Interviewer: How does a binder cover exposed aromatic rings while accommodating the polar and charged groups around them? That is the problem at this site on a Bacteroidota methylated-DNA--protein-cysteine methyltransferase.

The target is: MEESQTMPTRKKTSQRKSKEHNFFEDVYEVVKLIPKGRVTSYGAIARYLGTKMSARMVGWAMNAAHTQKIAAHRVVNSQGLLTGKHHFKTPTAMQRALEKDGVKVIKDKVVDFQDRLWDPSQELI

The starting 71-residue minibinder is: MTKEERELAELREEKKGTNKILRALVDYIRDHGSSEELIKAVEETIAVSNRIFSRIVEVEDIIEEQRRARQ

Designer: Every structure and binding change here is a computer prediction, not a measurement. Each design is compared with the best so far, the reference.

Interviewer: Binder Arg23, in helix 1, has no assignable contacts because the starting design docks unreliably. Does Arg23Tyr leave binding increased, decreased or unchanged?

Designer: Greatly increased, in the prediction, making this the reference. Tyr23 rests against target Asn22 and Phe24, a patch that probably prefers an uncharged neighbour.

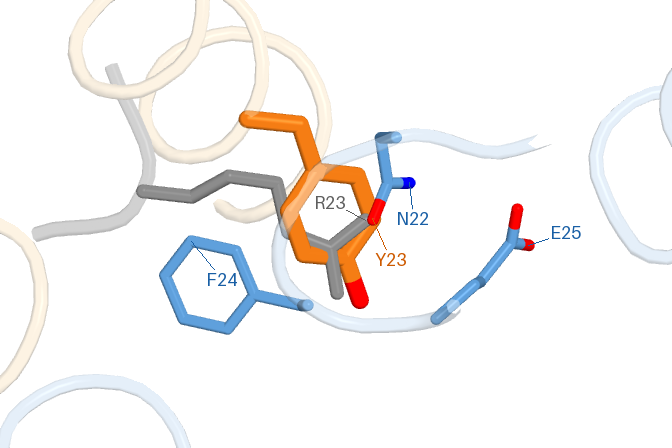
Arg23Tyr, with the old side chain gray, the new one orange, and target Asn22, Phe24 and Glu25 blue. Only one of the repeated predictions is pictured each time, with dashes for its possible hydrogen bonds; the text counts only contacts that most of the models share.

Interviewer: Next door, binder Leu22 touches target Phe24. Verdict on Leu22Phe?

Designer: Predicted to be very detrimental. No reliable binding mode remains, perhaps because the ring is too bulky.

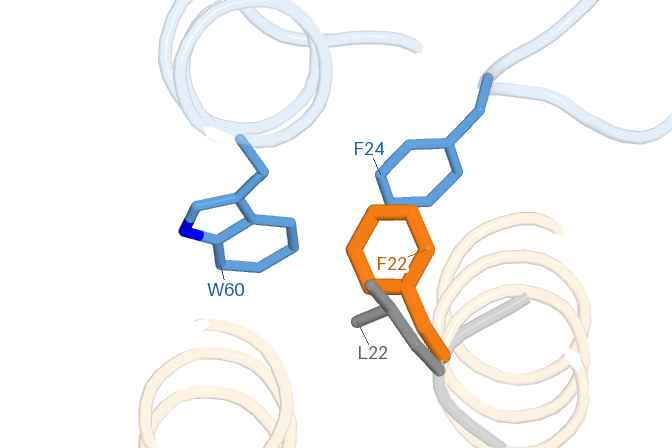
Leu22Phe laid onto the earlier pose, beside target Phe24 and Trp60.

Interviewer: Binder Val26, in helix 1, nestles among target Phe23, Phe24 and Trp60. True or false: Val26Leu binds about as well as the reference?

Designer: False; modelled binding is far worse. Docking becomes uncertain, suggesting little spare room between those rings.

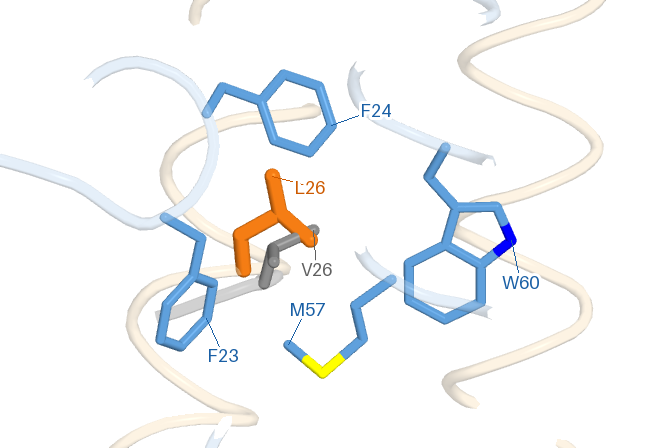
Val26Leu among target Phe23, Phe24, Met57 and Trp60.

Interviewer: Binder Tyr23 touches target Asn22 and Phe24, while Glu43, in helix 2, contacts and hydrogen-bonds to target Trp60. Would you expect Tyr23Arg with Glu43Asp to help?

Designer: No, they should hinder engagement severely. The binder cannot be placed reliably. Restoring arginine and shortening the acid could each contribute.

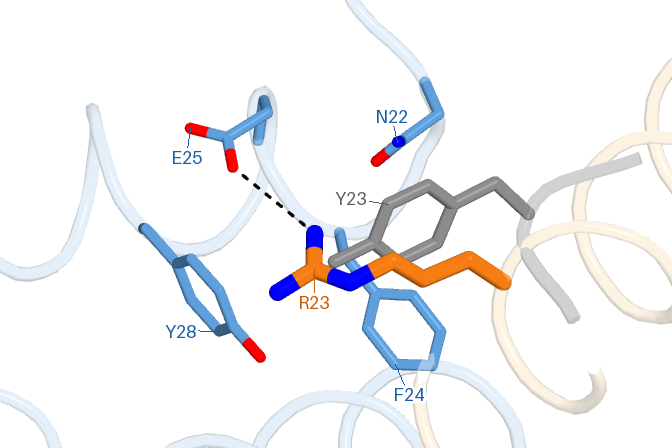
Tyr23Arg near target Asn22, Phe24, Glu25 and Tyr28.

Interviewer: Binder Leu22 and Tyr23 share target Phe24. True or false: Leu22Ile with Tyr23Thr would boost affinity?

Designer: False; predicted affinity stays about level, and the reference stands. Both replacements touch Phe24, so a ring at binder position 23 seems optional. Binder Glu43 gains a salt bridge to target Arg56, while binder Ile39 and Phe53 leave target Arg56 and Thr67, respectively.

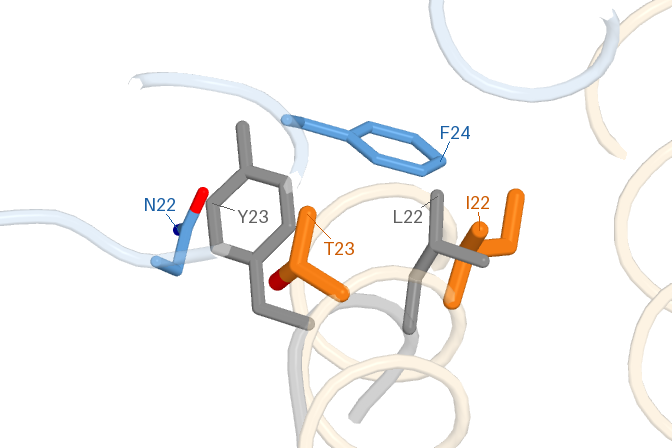
Leu22Ile and Tyr23Thr beside target Asn22 and Phe24.

Interviewer: Binder Ile29, in helix 1, meets target Met57 and Trp60; Asn50, in helix 2, hydrogen-bonds to target Asn63 and His66. What do Ile29Val and Asn50Leu do to affinity?

Designer: They lower it sharply, as computed. Valine keeps both partners, but leucine only grazes Asn63 and His66. Lost hydrogen bonds may matter, though neither mutation is isolated.

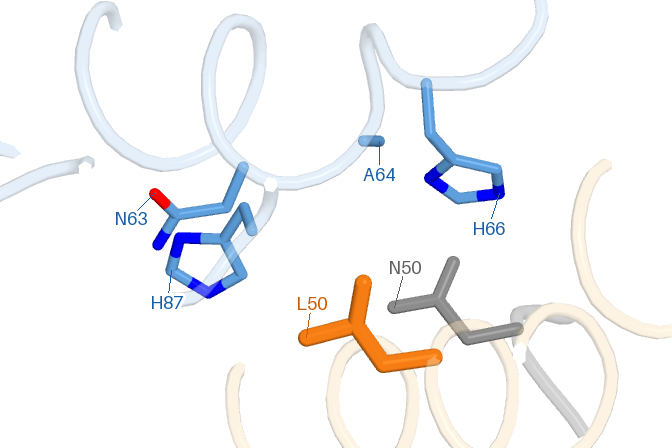
Asn50Leu near target Asn63, Ala64, His66 and His87.

Interviewer: Binder Phe53, in helix 2, lies against target His66 and Thr67. How would you classify binding after Phe53Trp?

Designer: Predicted to increase, so this becomes the reference. Trp53 touches only His66, and binder Glu43 loses its hydrogen bond to target Trp60, so the contacts don't explain the gain.

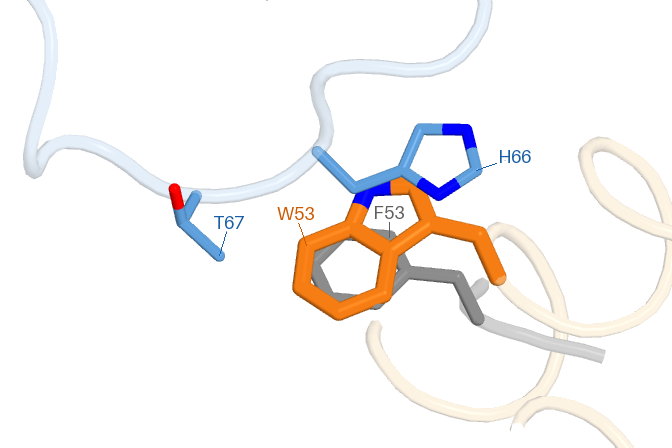
Phe53Trp beside target His66 and Thr67.

Interviewer: Binder Tyr23 meets target Asn22 and Phe24; Val42, in helix 2, meets target Trp60. Verdict on Tyr23Arg with Val42Thr?

Designer: Strongly detrimental, in the model, with no dependable placement. Both add polarity beside aromatic rings, which may be costly.

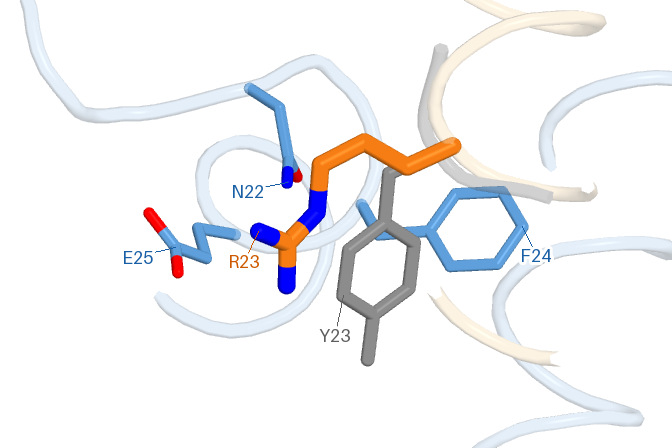
Tyr23Arg beside target Asn22, Phe24 and Glu25.

Interviewer: Binder Lys15, in helix 1, touches and hydrogen-bonds to target His66; Ala41, in helix 2, has no lasting target contact. True or false: Lys15Tyr with Ala41Lys leaves binding about equal?

Designer: False; predicted binding improves, and both enter the reference. Tyr15 keeps the hydrogen bond and leans on target Thr67, while Lys41 finds no regular partner. Binder Glu43 regains its bond to target Trp60, and binder Asn50 loses its bond to His66. Tyrosine's packing may help, but the credit cannot be divided.

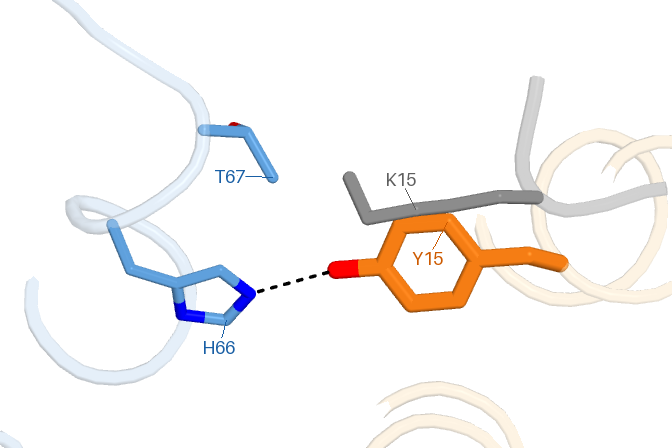
Lys15Tyr beside target His66 and Thr67.

Interviewer: Binder Leu22 still touches target Phe24. Would Leu22Phe help this reference?

Designer: No, it should hinder engagement greatly. The ring reaches target Phe24 and Trp60, but binder Tyr23 leaves target Asn22 and binder Glu43 loses its Trp60 hydrogen bond. Extra bulk seems to disturb its neighbours.

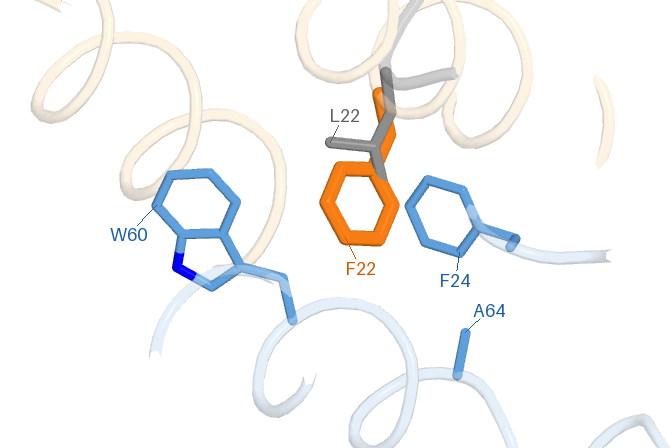
Leu22Phe near target Phe24, Trp60 and Ala64.

Interviewer: In binder helix 2, Ile46 contacts target Trp60, and Trp53 contacts target His66. True or false: Ile46Thr with Trp53Tyr would boost affinity?

Designer: False; computed affinity goes down. Tyr53 keeps His66, but Thr46 merely brushes target Asn63, and binder Glu43 also leaves Trp60. Uncovering that ring is a plausible cause, though either mutation could matter.

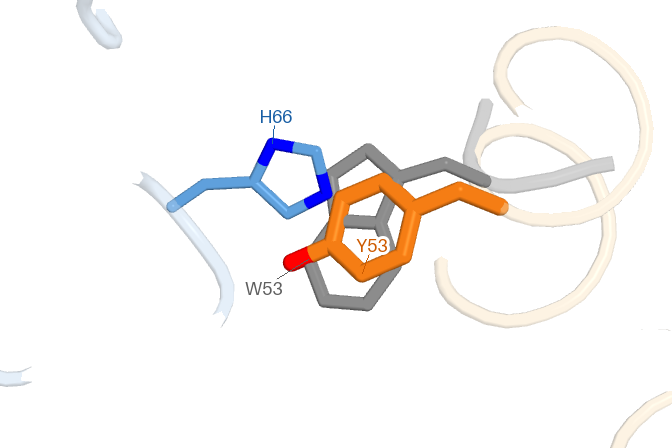
Trp53Tyr beside target His66.

Interviewer: Binder Ile39, in helix 2, touches target Arg56 and Trp60. What does Ile39Val do to affinity?

Designer: Nothing meaningful is predicted, so the reference stays. Valine keeps only Trp60, suggesting the Arg56 contact is dispensable.

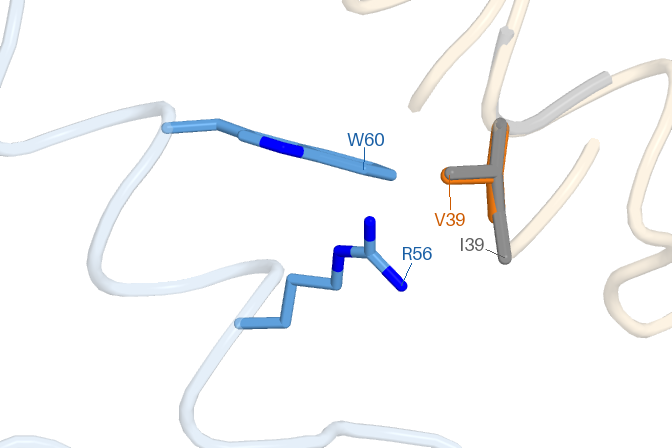
Ile39Val beside target Arg56 and Trp60.

Interviewer: From that same isoleucine and its contacts, is binding increased, decreased or unchanged by Ile39Met?

Designer: Decreased, as modelled. Methionine keeps both partners, but binder Glu43 stops resting against target Trp60, perhaps displaced by the longer chain.

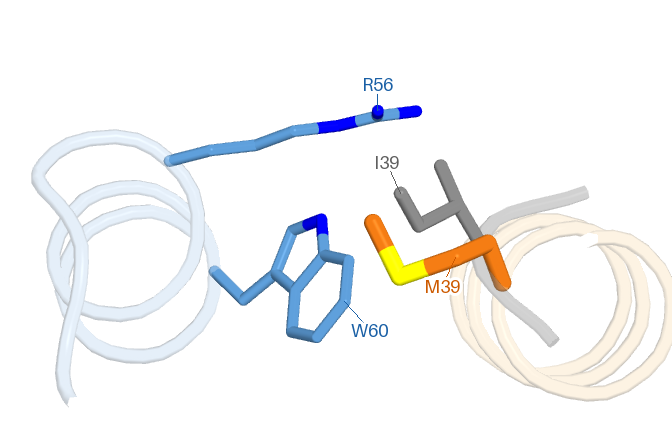
Ile39Met beside target Arg56 and Trp60.

Interviewer: Binder Arg30, in helix 1, touches target Phe23 and Met53 and forms a salt bridge with target Asp26. Binder Val42 meets target Trp60. Verdict on Arg30Pro with Val42Ser?

Designer: Predicted to be detrimental. Serine keeps Trp60, and proline meets target Lys52, Met53 and Met57 without the salt bridge. Among other shifts, binder Tyr15 loses both partners. Lost charge pairing or proline's strain on the helix may contribute.

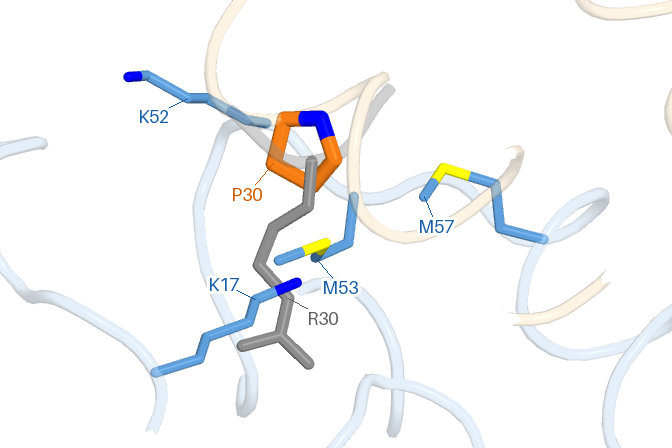
Arg30Pro, with the old binder laid onto the new pose, near target Lys52, Met53 and Met57.

Interviewer: Binder Val26 sits among the target's rings; neighbouring Asp27 touches target Asn22 and hydrogen-bonds to target Phe23's backbone. True or false: Val26Glu with Asp27Leu binds about like the reference?

Designer: False; expected binding is far worse, with no trustworthy docking. The pair probably buries a charge while removing a hydrogen bond.

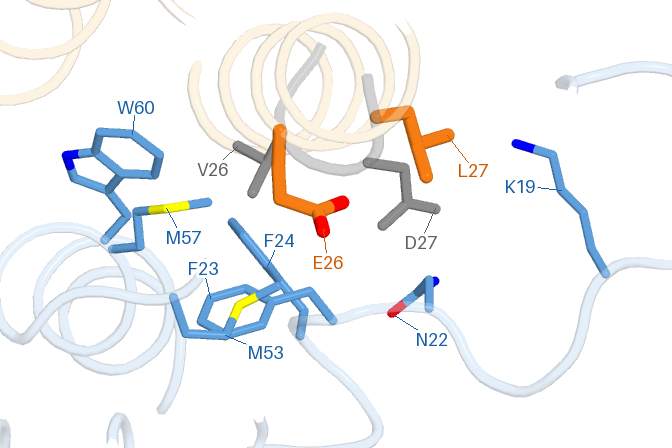
Val26Glu and Asp27Leu near target Asn22, Phe23, Phe24 and Trp60.

Interviewer: With that valine touching target Phe23, Phe24 and Trp60, would you expect Val26Met to help?

Designer: No, it should hinder engagement badly. Methionine adds target Met57, but binder Asp27 loses both its contacts, and target Thr67 passes from binder Tyr15 to Trp53. As with leucine, crowding seems likely.

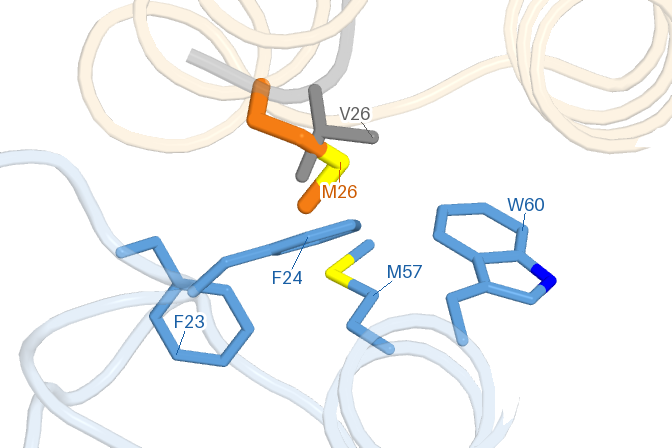
Val26Met among target Phe23, Phe24, Met57 and Trp60.

Interviewer: Binder Arg30 pairs with target Asp26 and touches target Phe23 and Met53; binder Trp53 meets target His66. True or false: Arg30Leu with Trp53Asn would boost affinity?

Designer: False; predicted affinity falls steeply. Leucine touches target Phe23, Met53 and Met57, and asparagine keeps His66. The salt bridge disappears, as does binder Asp31's backbone hydrogen bond to target Lys52. Losing the charge and the large ring could both hurt.

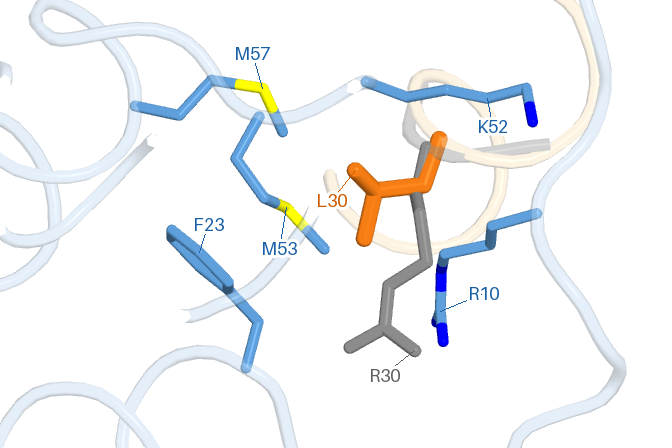
Arg30Leu, with the old binder laid onto the new pose, near target Phe23, Lys52, Met53 and Met57.

Interviewer: Binder Tyr15 hydrogen-bonds to target His66 and leans on target Thr67. What does Tyr15Arg do to affinity?

Designer: Lowers it, in the prediction. Arginine only skims target Ala64, His66 and Thr67. Lysine and tyrosine both bond to His66, so that bond may matter, even though binder Asn50 now supplies one.

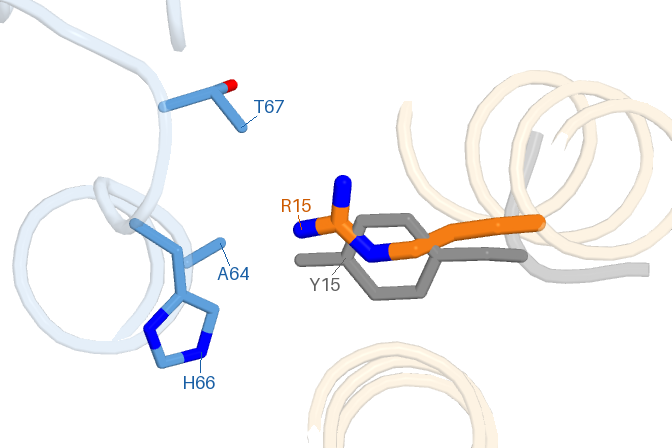
Tyr15Arg near target Ala64, His66 and Thr67.

Interviewer: Which design comes out best?

Designer: The one carrying Lys15Tyr, Arg23Tyr, Ala41Lys and Phe53Trp. Its interface is modelled with confidence, and it is predicted to bind far better than the start.

Its sequence is: MTKEERELAELREEYKGTNKILYALVDYIRDHGSSEELIKKVEETIAVSNRIWSRIVEVEDIIEEQRRARQ

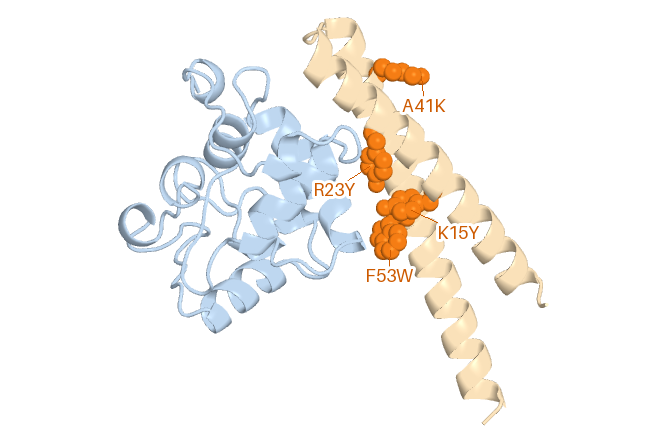
The final complex, with the target pale blue, the binder pale orange and the mutated side chains as orange spheres.

Interviewer: What does this target want from a binder?

Designer: The predictions favor compact hydrophobic side chains around target Phe23, Phe24 and Trp60, supplied by binder Leu22, Val26, Ile29, Ile39, Val42 and Ile46, with an uncharged residue at position 23. Around that core, they favor binder Asp27, Asp31's backbone, Glu43 and Asn50 for hydrogen bonds, Arg30 opposite target Asp26, and Tyr15 and Trp53 beside target His66. Several of these preferences rest only on contacts or paired mutations.

On the binder, they disfavor a ring at 22, anything larger than valine at 26, methionine at 39, and arginine at 15 or 23. Fit appears to count for more than reaching additional target residues.